# Side-chain substitutions in a minibinder against NiaR

A binder for this site must cover nonpolar side chains while accommodating the charged and hydrogen-bonding groups interspersed among them. The surface is largely helical and belongs to the putative transcription repressor NiaR from Thermotogae; the sequence used may represent a single domain. All structures and binding outcomes here are computational predictions, with no measurement behind them.

Target sequence: MVNKQTRLMKITKLLQNSSGTVSGSELARLTGVSRQMIVKDIEELREQGYRIQSGQKGYSLSSQKKCRMTLSVKHGNSDIVDELSTILSEGGAVIDVIIMHPVYGEIRGVLNLHDFDDLNRFIASLRSSEAVPLLALSKDGVHLHTIEADSEDDLEKIRATLEKKGYLAVRGVGS

Starting binder, 63 residues: SEFEALYRRGRAALRAFLADPGSEARSGAVLRAHVELRERFPDNPDGQALTKDMVIYLILLPQ

The two are predicted to dock like this:
């Protein structure tokens, strides 16, 4: 009566809910099976099409949900590439840009920038459409980004780097 | 010097991009040079000026 599919689903949920990797020992403890059984279960999940990476710290599931934060930033147009590339270089993704329009309220543009190829394509799209960046509509260059990273520690590192570069808005609410 | 080599590579990438602005490979090369200049030599004024030019041509000026 042991249901292997129930155990595989639990492993999948544990990997999905983690901010990073889960050790084989921890998976074994949480599922009540041997470490050897976890190795077999991981191979079974890979055969089912799950993209599971193995490393020194254990297992991680590709497409794993990440941690998110929203940052208030301020800079001029000539700093757009440095801001975005800094986030990407620190292991973050830039999900959106948000401005507060005085008449329309919150205006959100979807970016979904996960790597430099995404950034390059976004820049090319702005150029070919002759569109102005959404930032150009913001008051005083103030805008928000939703940023995604593997862990809260990674998000804080990104925030600290942006602060050091002078890109954070001085106050978190209003100006 | 390492800065001079990177700067020369960045200028070459920008010139190549301007000759074919529709090329994703060429705009990618400009972007990578921009990132490297700002990461490795953030306080060099020639690097600062070049990276500002890169943004102008990549985003702000029509091609």
């Amino acid at each position: 009566m042991v249901n292997k599919q129930t155990r595989l689903m639990k492993i999948t949920k544990l990997l999905q809910n983690s901010s990073g990797t889960v050790s084989g020992s921890e998976l074994a403890r949480l599922t009540g099976v041997s470490r050897q059984m976890i190795v077999k279960d991981i191979e079974e999940l890979r055969e089912q099409g799950y993209r599971i990476q193995s490393g020194q710290k254990g297992y991680s599931l590709s497409s794993q949900k990440k941690c998110r934060m929203t940052l208030s930033v301020k800079h001029g147009n000539s700093d757009i590439v440095d801001e975005l590339s800094t986030i990407l270089s620190e292991g973050g993704a830039v999900i959106d840009v948000i401005i507060m329009h005085p008449v329309y309220g919150e205006i959100r543009g979807v970016l979904n920038l996960h790597d430099f190829d995404d950034l390059n394509r976004f820049i090319a799209s702005l150029r070919s459409s002759e569109a102005v960046p959404l930032l150009a509509l913001s008051k005083d260059g103030v805008h928000l980004h939703t940023i995604e990273a593997d862990s809260e520690d990674d998000l804080e590192k990104i925030r600290a780097t942006l602060e050091k570069k002078g890109y954070l808005a001085v106050r978190g609410v209003g100006s | 010097s390492e800065f001079e080599a990177l700067y020369r590579r960045g200028r070459a990438a920008l010139r190549a991009f301007l000759a074919d602005p529709g090329s994703e490979a060429r705009s990618g090369a400009v972007l990578r040079a921009h990132v490297e200049l700002r990461e490795r030599f953030p306080d060099n004024p020639d690097g600062q000026a070049l990276t500002k030019d890169m943004v102008i041509y990549l985003i702000l000026l029509p091609q």

The starting binder meets the target mainly through its second and third helices and nearby loops. Each variant makes one substitution in the running best, initially this starting design, and is compared with it.

(1) The loop substitution p.Pro21Glu ranks far worse. The backbone of binder Pro21 hydrogen-bonds to target Arg127, whereas the glutamate variant cannot be placed reliably on the target. Proline's rigidity may hold the loop in the shape this bond requires.

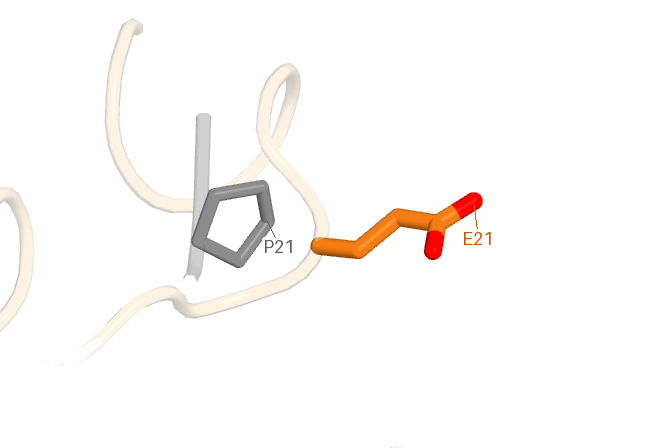
Close-up of p.Pro21Glu, with the old side chain gray and the new one orange; target residues, blue in the close-ups, are too distant to appear here. In every panel, a dashed line is a polar contact in that particular model; the text counts only contacts that most of the models share.

(2) In helix 2, p.His34Asn is predicted to weaken binding. The histidine rests against target Val81 and Asp82, and with asparagine the binding mode becomes uncertain. A small amide probably covers this patch less well than a ring.

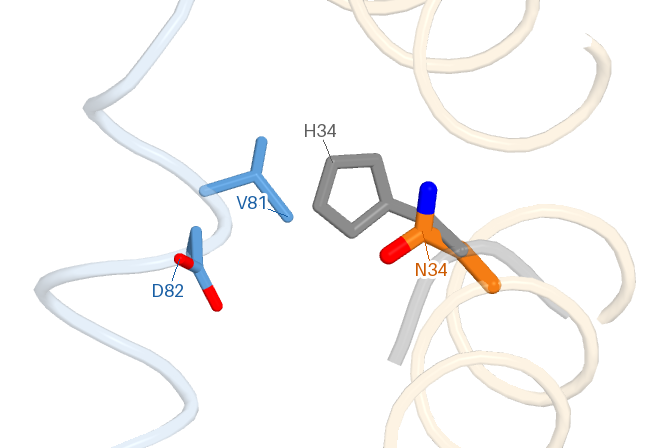
The p.His34Asn substitution beside target Val81 and Asp82.

(3) Predicted binding is much weaker with p.Arg38Tyr, also in helix 2. The arginine lies against target Asp82, forms a salt bridge with it and hydrogen-bonds to target Tyr167. Tyrosine yields no dependable arrangement, plausibly because a neutral ring cannot replace the charge pair.

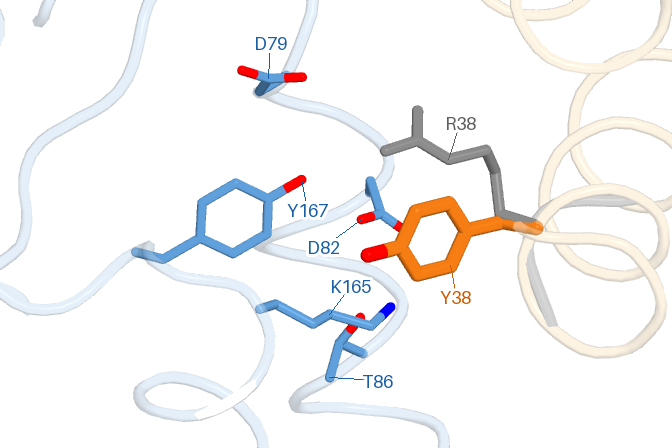
The p.Arg38Tyr variant overlaid on the earlier pose, with target Asp79, Asp82, Thr86, Lys165 and Tyr167.

(4) The helix 3 substitution p.Leu58Gly is predicted to destabilize the complex greatly. The leucine only grazes target Ile123 and Arg127, so its contacts hardly explain the loss. The variant's placement is unresolved, and glycine's flexibility may loosen the helix.

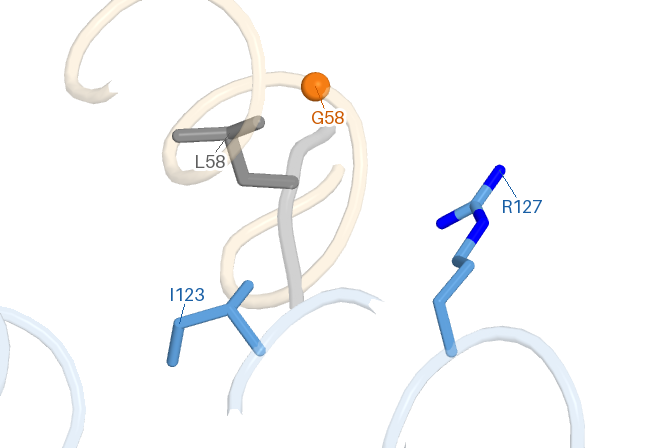
Target Ile123 and Arg127 near p.Leu58Gly.

(5) With p.Arg38Asn, the design ranks worse. Asparagine is short and uncharged, so it cannot reproduce the salt bridge to target Asp82. That loss is a likely cause, although the modelled complex is too uncertain to show new contacts.

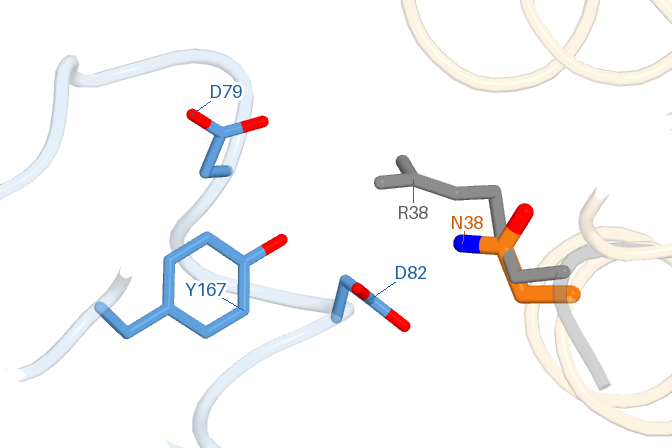
View of p.Arg38Asn with target Asp79, Asp82 and Tyr167.

(6) At the next helix 2 position, p.Glu39Tyr is expected to reduce affinity sharply. The glutamate hydrogen-bonds to target Ser89, while the tyrosine variant has no well-defined orientation. A carboxylate may suit this hydroxyl better than a bulky phenol does.

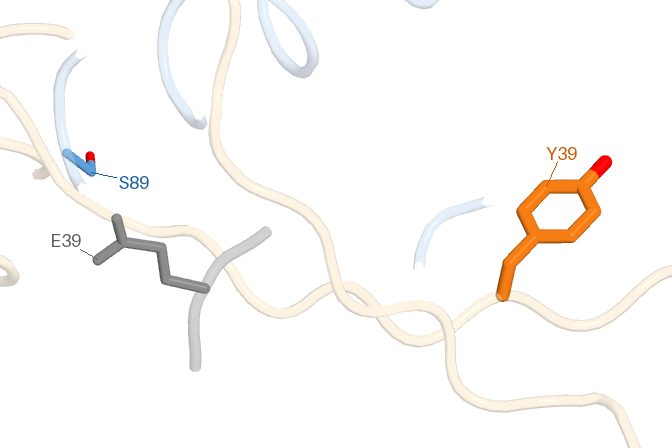
The p.Glu39Tyr variant superposed on the earlier pose, beside target Ser89.

(7) In helix 3, p.Lys52Arg gives weaker predicted binding. The lysine sits against target Ser78, but no trustworthy contacts can be assigned to the arginine. Because charge is conserved, the broader guanidinium group may be the difficulty.

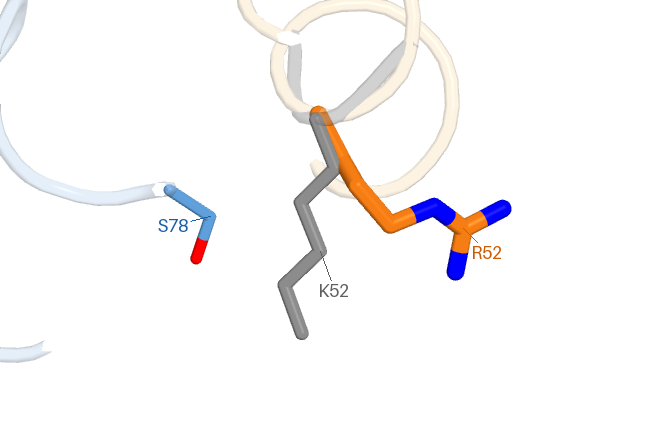
The p.Lys52Arg variant laid over the earlier pose, with target Ser78.

(8) Near the start of helix 2, p.Glu24Leu is predicted to strengthen binding greatly. The backbone hydrogen bond to target Asn120 persists, and the leucine adds contact with target Arg121. Arginine has a hydrocarbon stem beneath its charged tip, which may offer leucine a nonpolar surface. This variant becomes the running best.

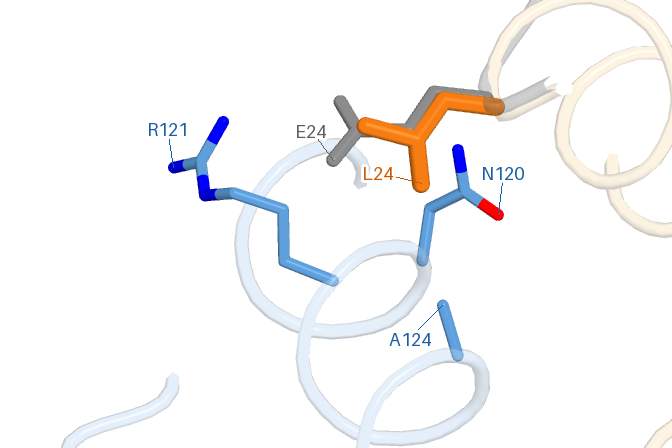
Target Asn120, Arg121 and Ala124 around p.Glu24Leu.

(9) The p.Arg38Gln variant ranks far worse. Arginine's packing and salt bridge with target Asp82 give way to an uncertain binding mode. Tyrosine, asparagine and glutamine differ in shape but are all neutral, suggesting that positive charge matters here.

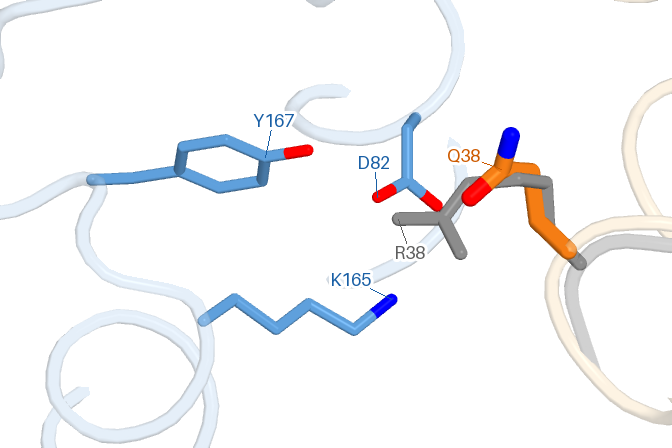
View of p.Arg38Gln with target Asp82, Lys165 and Tyr167.

(10) In the loop after helix 3, p.Leu60Phe is expected to enhance affinity. The leucine has no consistent partner in the running best, whereas phenylalanine lies against target Asn77, Ile80 and Pro133. A flat ring may fit this position better than a branched chain. The substitution is carried forward with binder Leu24.

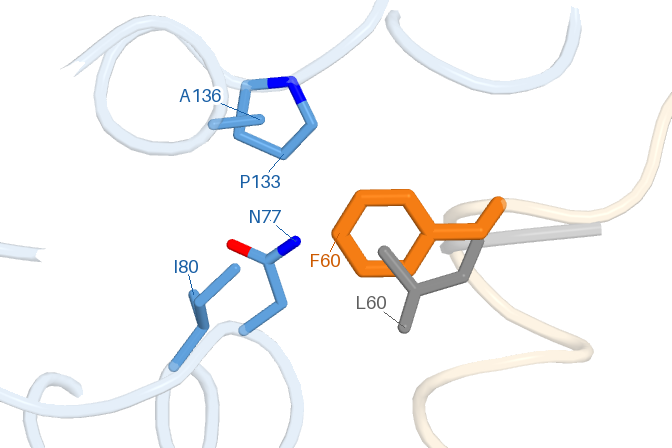
The p.Leu60Phe substitution among target Asn77, Ile80, Pro133 and Ala136.

(11) Predicted binding is far weaker with p.Gly28Val in helix 2. Glycine's backbone hydrogen bond to target Asn120 is replaced by simple packing. Binder Leu24 and Ser27 also lose their bonds to Asn120, and binder Leu58 its backbone bond to target Arg127, although binder Ile56 gains contact with target Ser78. Valine probably keeps the helix from approaching closely.

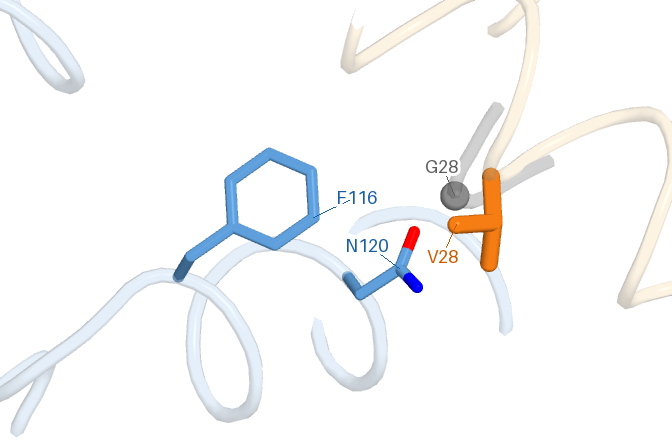
Target Phe116 and Asn120 beside p.Gly28Val.

(12) One helical turn further on, p.Arg32Leu ranks worse. The arginine brushes target Phe116, and the leucine makes no lasting contact. Neighbouring binder Leu31 trades target Val81 and Ile123 for Leu119, but these changes do not clearly account for the result.

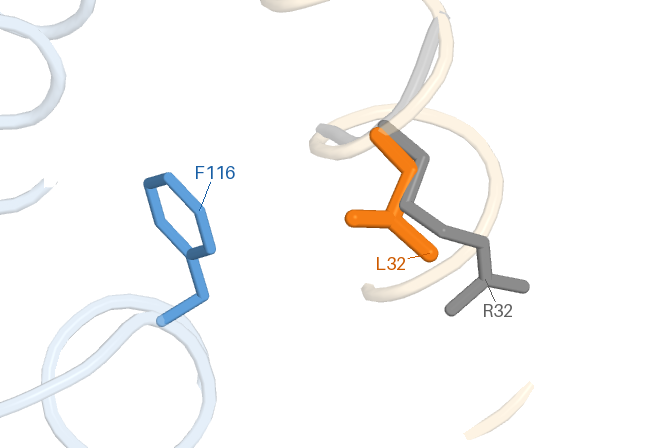
Close-up of p.Arg32Leu with target Phe116.

(13) At the same position, p.Arg32Phe is predicted to destabilize the complex markedly. The ring finds no stable partner and the binder shifts, separating its Leu31 from target Ile123 and breaking a salt bridge that its Arg38 makes with target Asp79 in the running best. Both nonpolar replacements fare poorly, so this position may prefer a polar side chain.

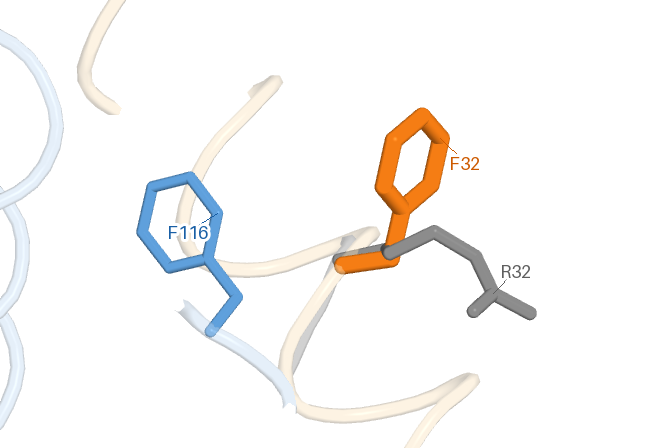
Close-up of p.Arg32Phe with target Phe116.

(14) In helix 3, p.Val55His is expected to reduce affinity substantially. Valine contacts target Ser78 and Val81; histidine keeps both, adds Ile80 and hydrogen-bonds to the backbone of Asn77, Ile80 and Val81. Elsewhere, binder Leu61 reaches target Arg127, binder Leu31 exchanges target Val81 and Ile123 for Leu119, and binder Arg38 loses its bridge to target Asp79. Accommodating a large polar ring may cost more than its contacts return.

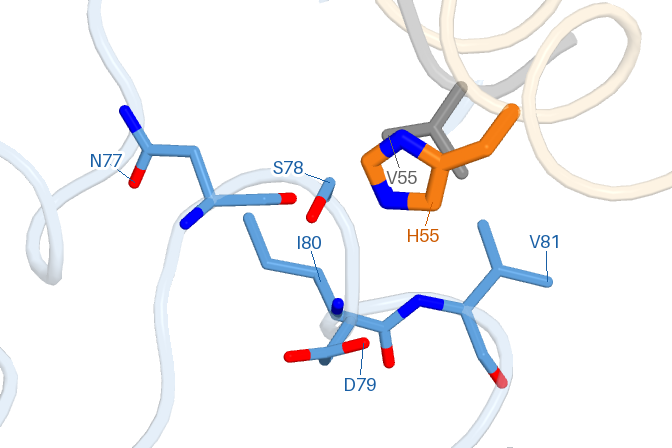
The p.Val55His substitution alongside target Asn77 through Val81.

(15) Back in helix 2, p.Leu24Gly is predicted to weaken binding. Glycine gives up the packing on target Arg121 and the backbone bond to target Asn120, which it now only skims. Binder Gly28 loses its Asn120 bond too. New contacts from binder Leu31 to target Leu119 and binder Lys52 to target Asp79 apparently cannot offset the missing side chain and a possibly looser helix.

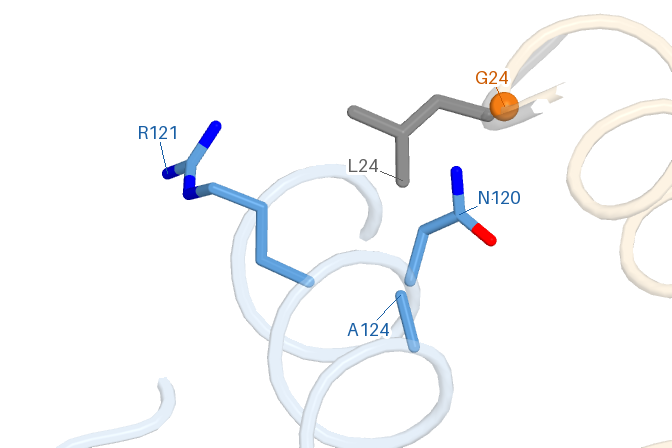
Target Asn120, Arg121 and Ala124 around p.Leu24Gly.

(16) The helix 3 substitution p.Val55Gly is predicted to stabilize the complex. Glycine retains little of valine's contact with target Ser78 and Val81. Binder Lys52 takes over the salt bridge to target Asp79 from binder Arg38, which now lies near the like-charged target Lys165. Binder Leu31 changes partners just as it does with histidine at position 55, so that shift alone cannot explain the gain. Removing bulk may let helix 3 settle more favorably, and this variant becomes the running best.

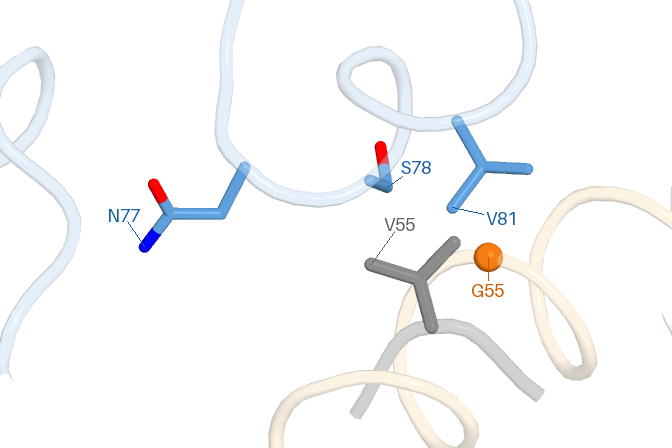
View of p.Val55Gly with target Asn77, Ser78 and Val81.

(17) In the terminal loop, p.Phe60His leaves predicted binding essentially unchanged. Histidine does not maintain phenylalanine's contacts with target Asn77 and Pro133. Binder Ile56 and Ile59 lose contact with target Asn77 and Leu126, respectively, while binder Lys52 gains a hydrogen bond to target Ser78. That bond may compensate, or the lost packing may matter little. Phenylalanine is retained.

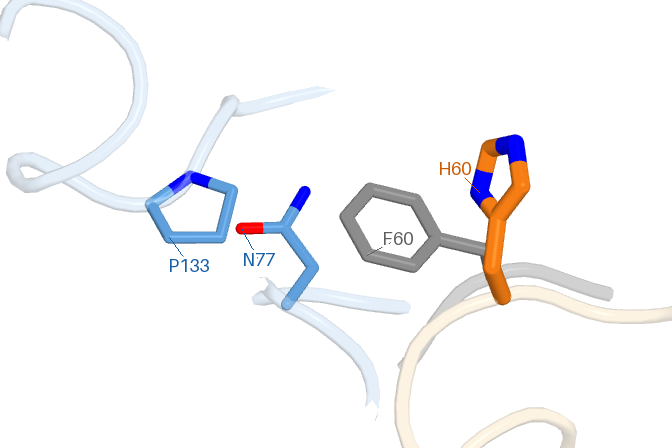
Target Asn77 and Pro133 beside p.Phe60His.

(18) In the middle of helix 2, p.Leu31Phe ranks far worse. Leucine contacts target Phe116, Leu119 and Asn120, and phenylalanine exchanges Phe116 for Val81 and Ile123. Binder Gly28 loses its backbone bond to target Asn120, and binder Ile59 parts from target Leu126. The larger ring probably disturbs the close fit around it.

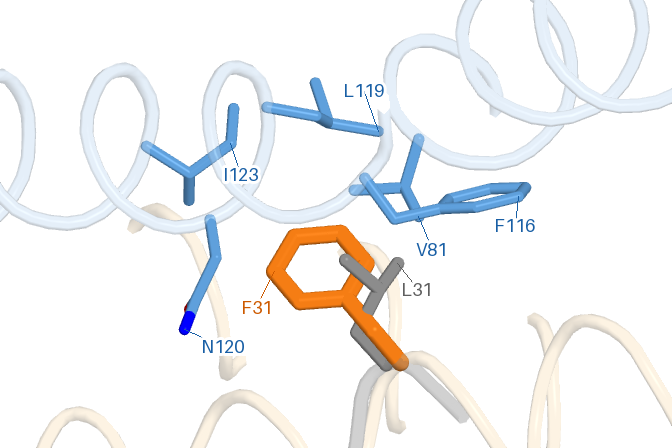
The p.Leu31Phe substitution among target Val81, Phe116, Leu119, Asn120 and Ile123.

The best design overall is variant 16, which combines p.Glu24Leu, p.Val55Gly and p.Leu60Phe. It ranks far better than the start, and its interface is predicted with confidence.

Final binder: SEFEALYRRGRAALRAFLADPGSLARSGAVLRAHVELRERFPDNPDGQALTKDMGIYLIFLPQ

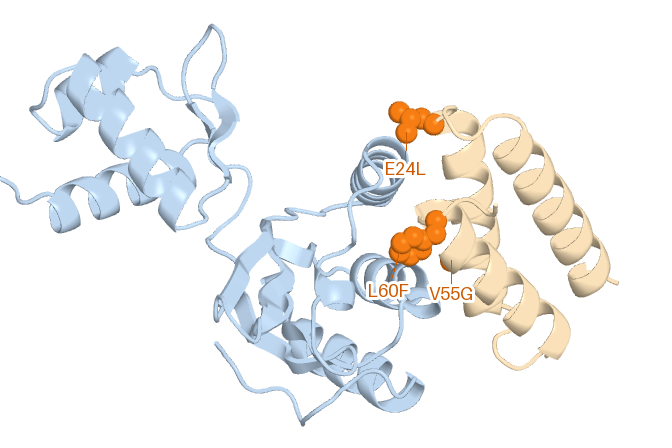
The whole final complex, with the target pale blue, the binder pale orange and the side chains that differ from the start as orange spheres.

The predictions favor a binder whose second helix lies close against target Asn120, hydrogen-bonding through binder Ser27 and the backbones of Leu24 and Gly28. Among the residues tried, this region prefers leucine at binder position 24 against target Arg121, glycine at 28 and leucine at 31. Further along, the preference turns polar: arginine at 32, histidine at 34, arginine at 38 to pair with target Asp82, and glutamate at 39 for target Ser89.

In the third helix, the models favor lysine at binder position 52 opposite target Asp79 and minimal bulk at 55. Binder Leu58 and Ile59 supply nonpolar cover, between them reaching target Ile80, Val81, Ile123 and Leu126. In the loops, proline is preferred at 21, beside target Arg127, and phenylalanine and histidine serve about equally at 60.

The changes to avoid, according to the predictions, are added bulk at binder positions 28, 31 and 55, neutral residues at 38, nonpolar residues at 32, and glycine at 24 or 58. Extra contacts at one position do not ensure stronger predicted binding when neighbouring hydrogen bonds and packing are disturbed.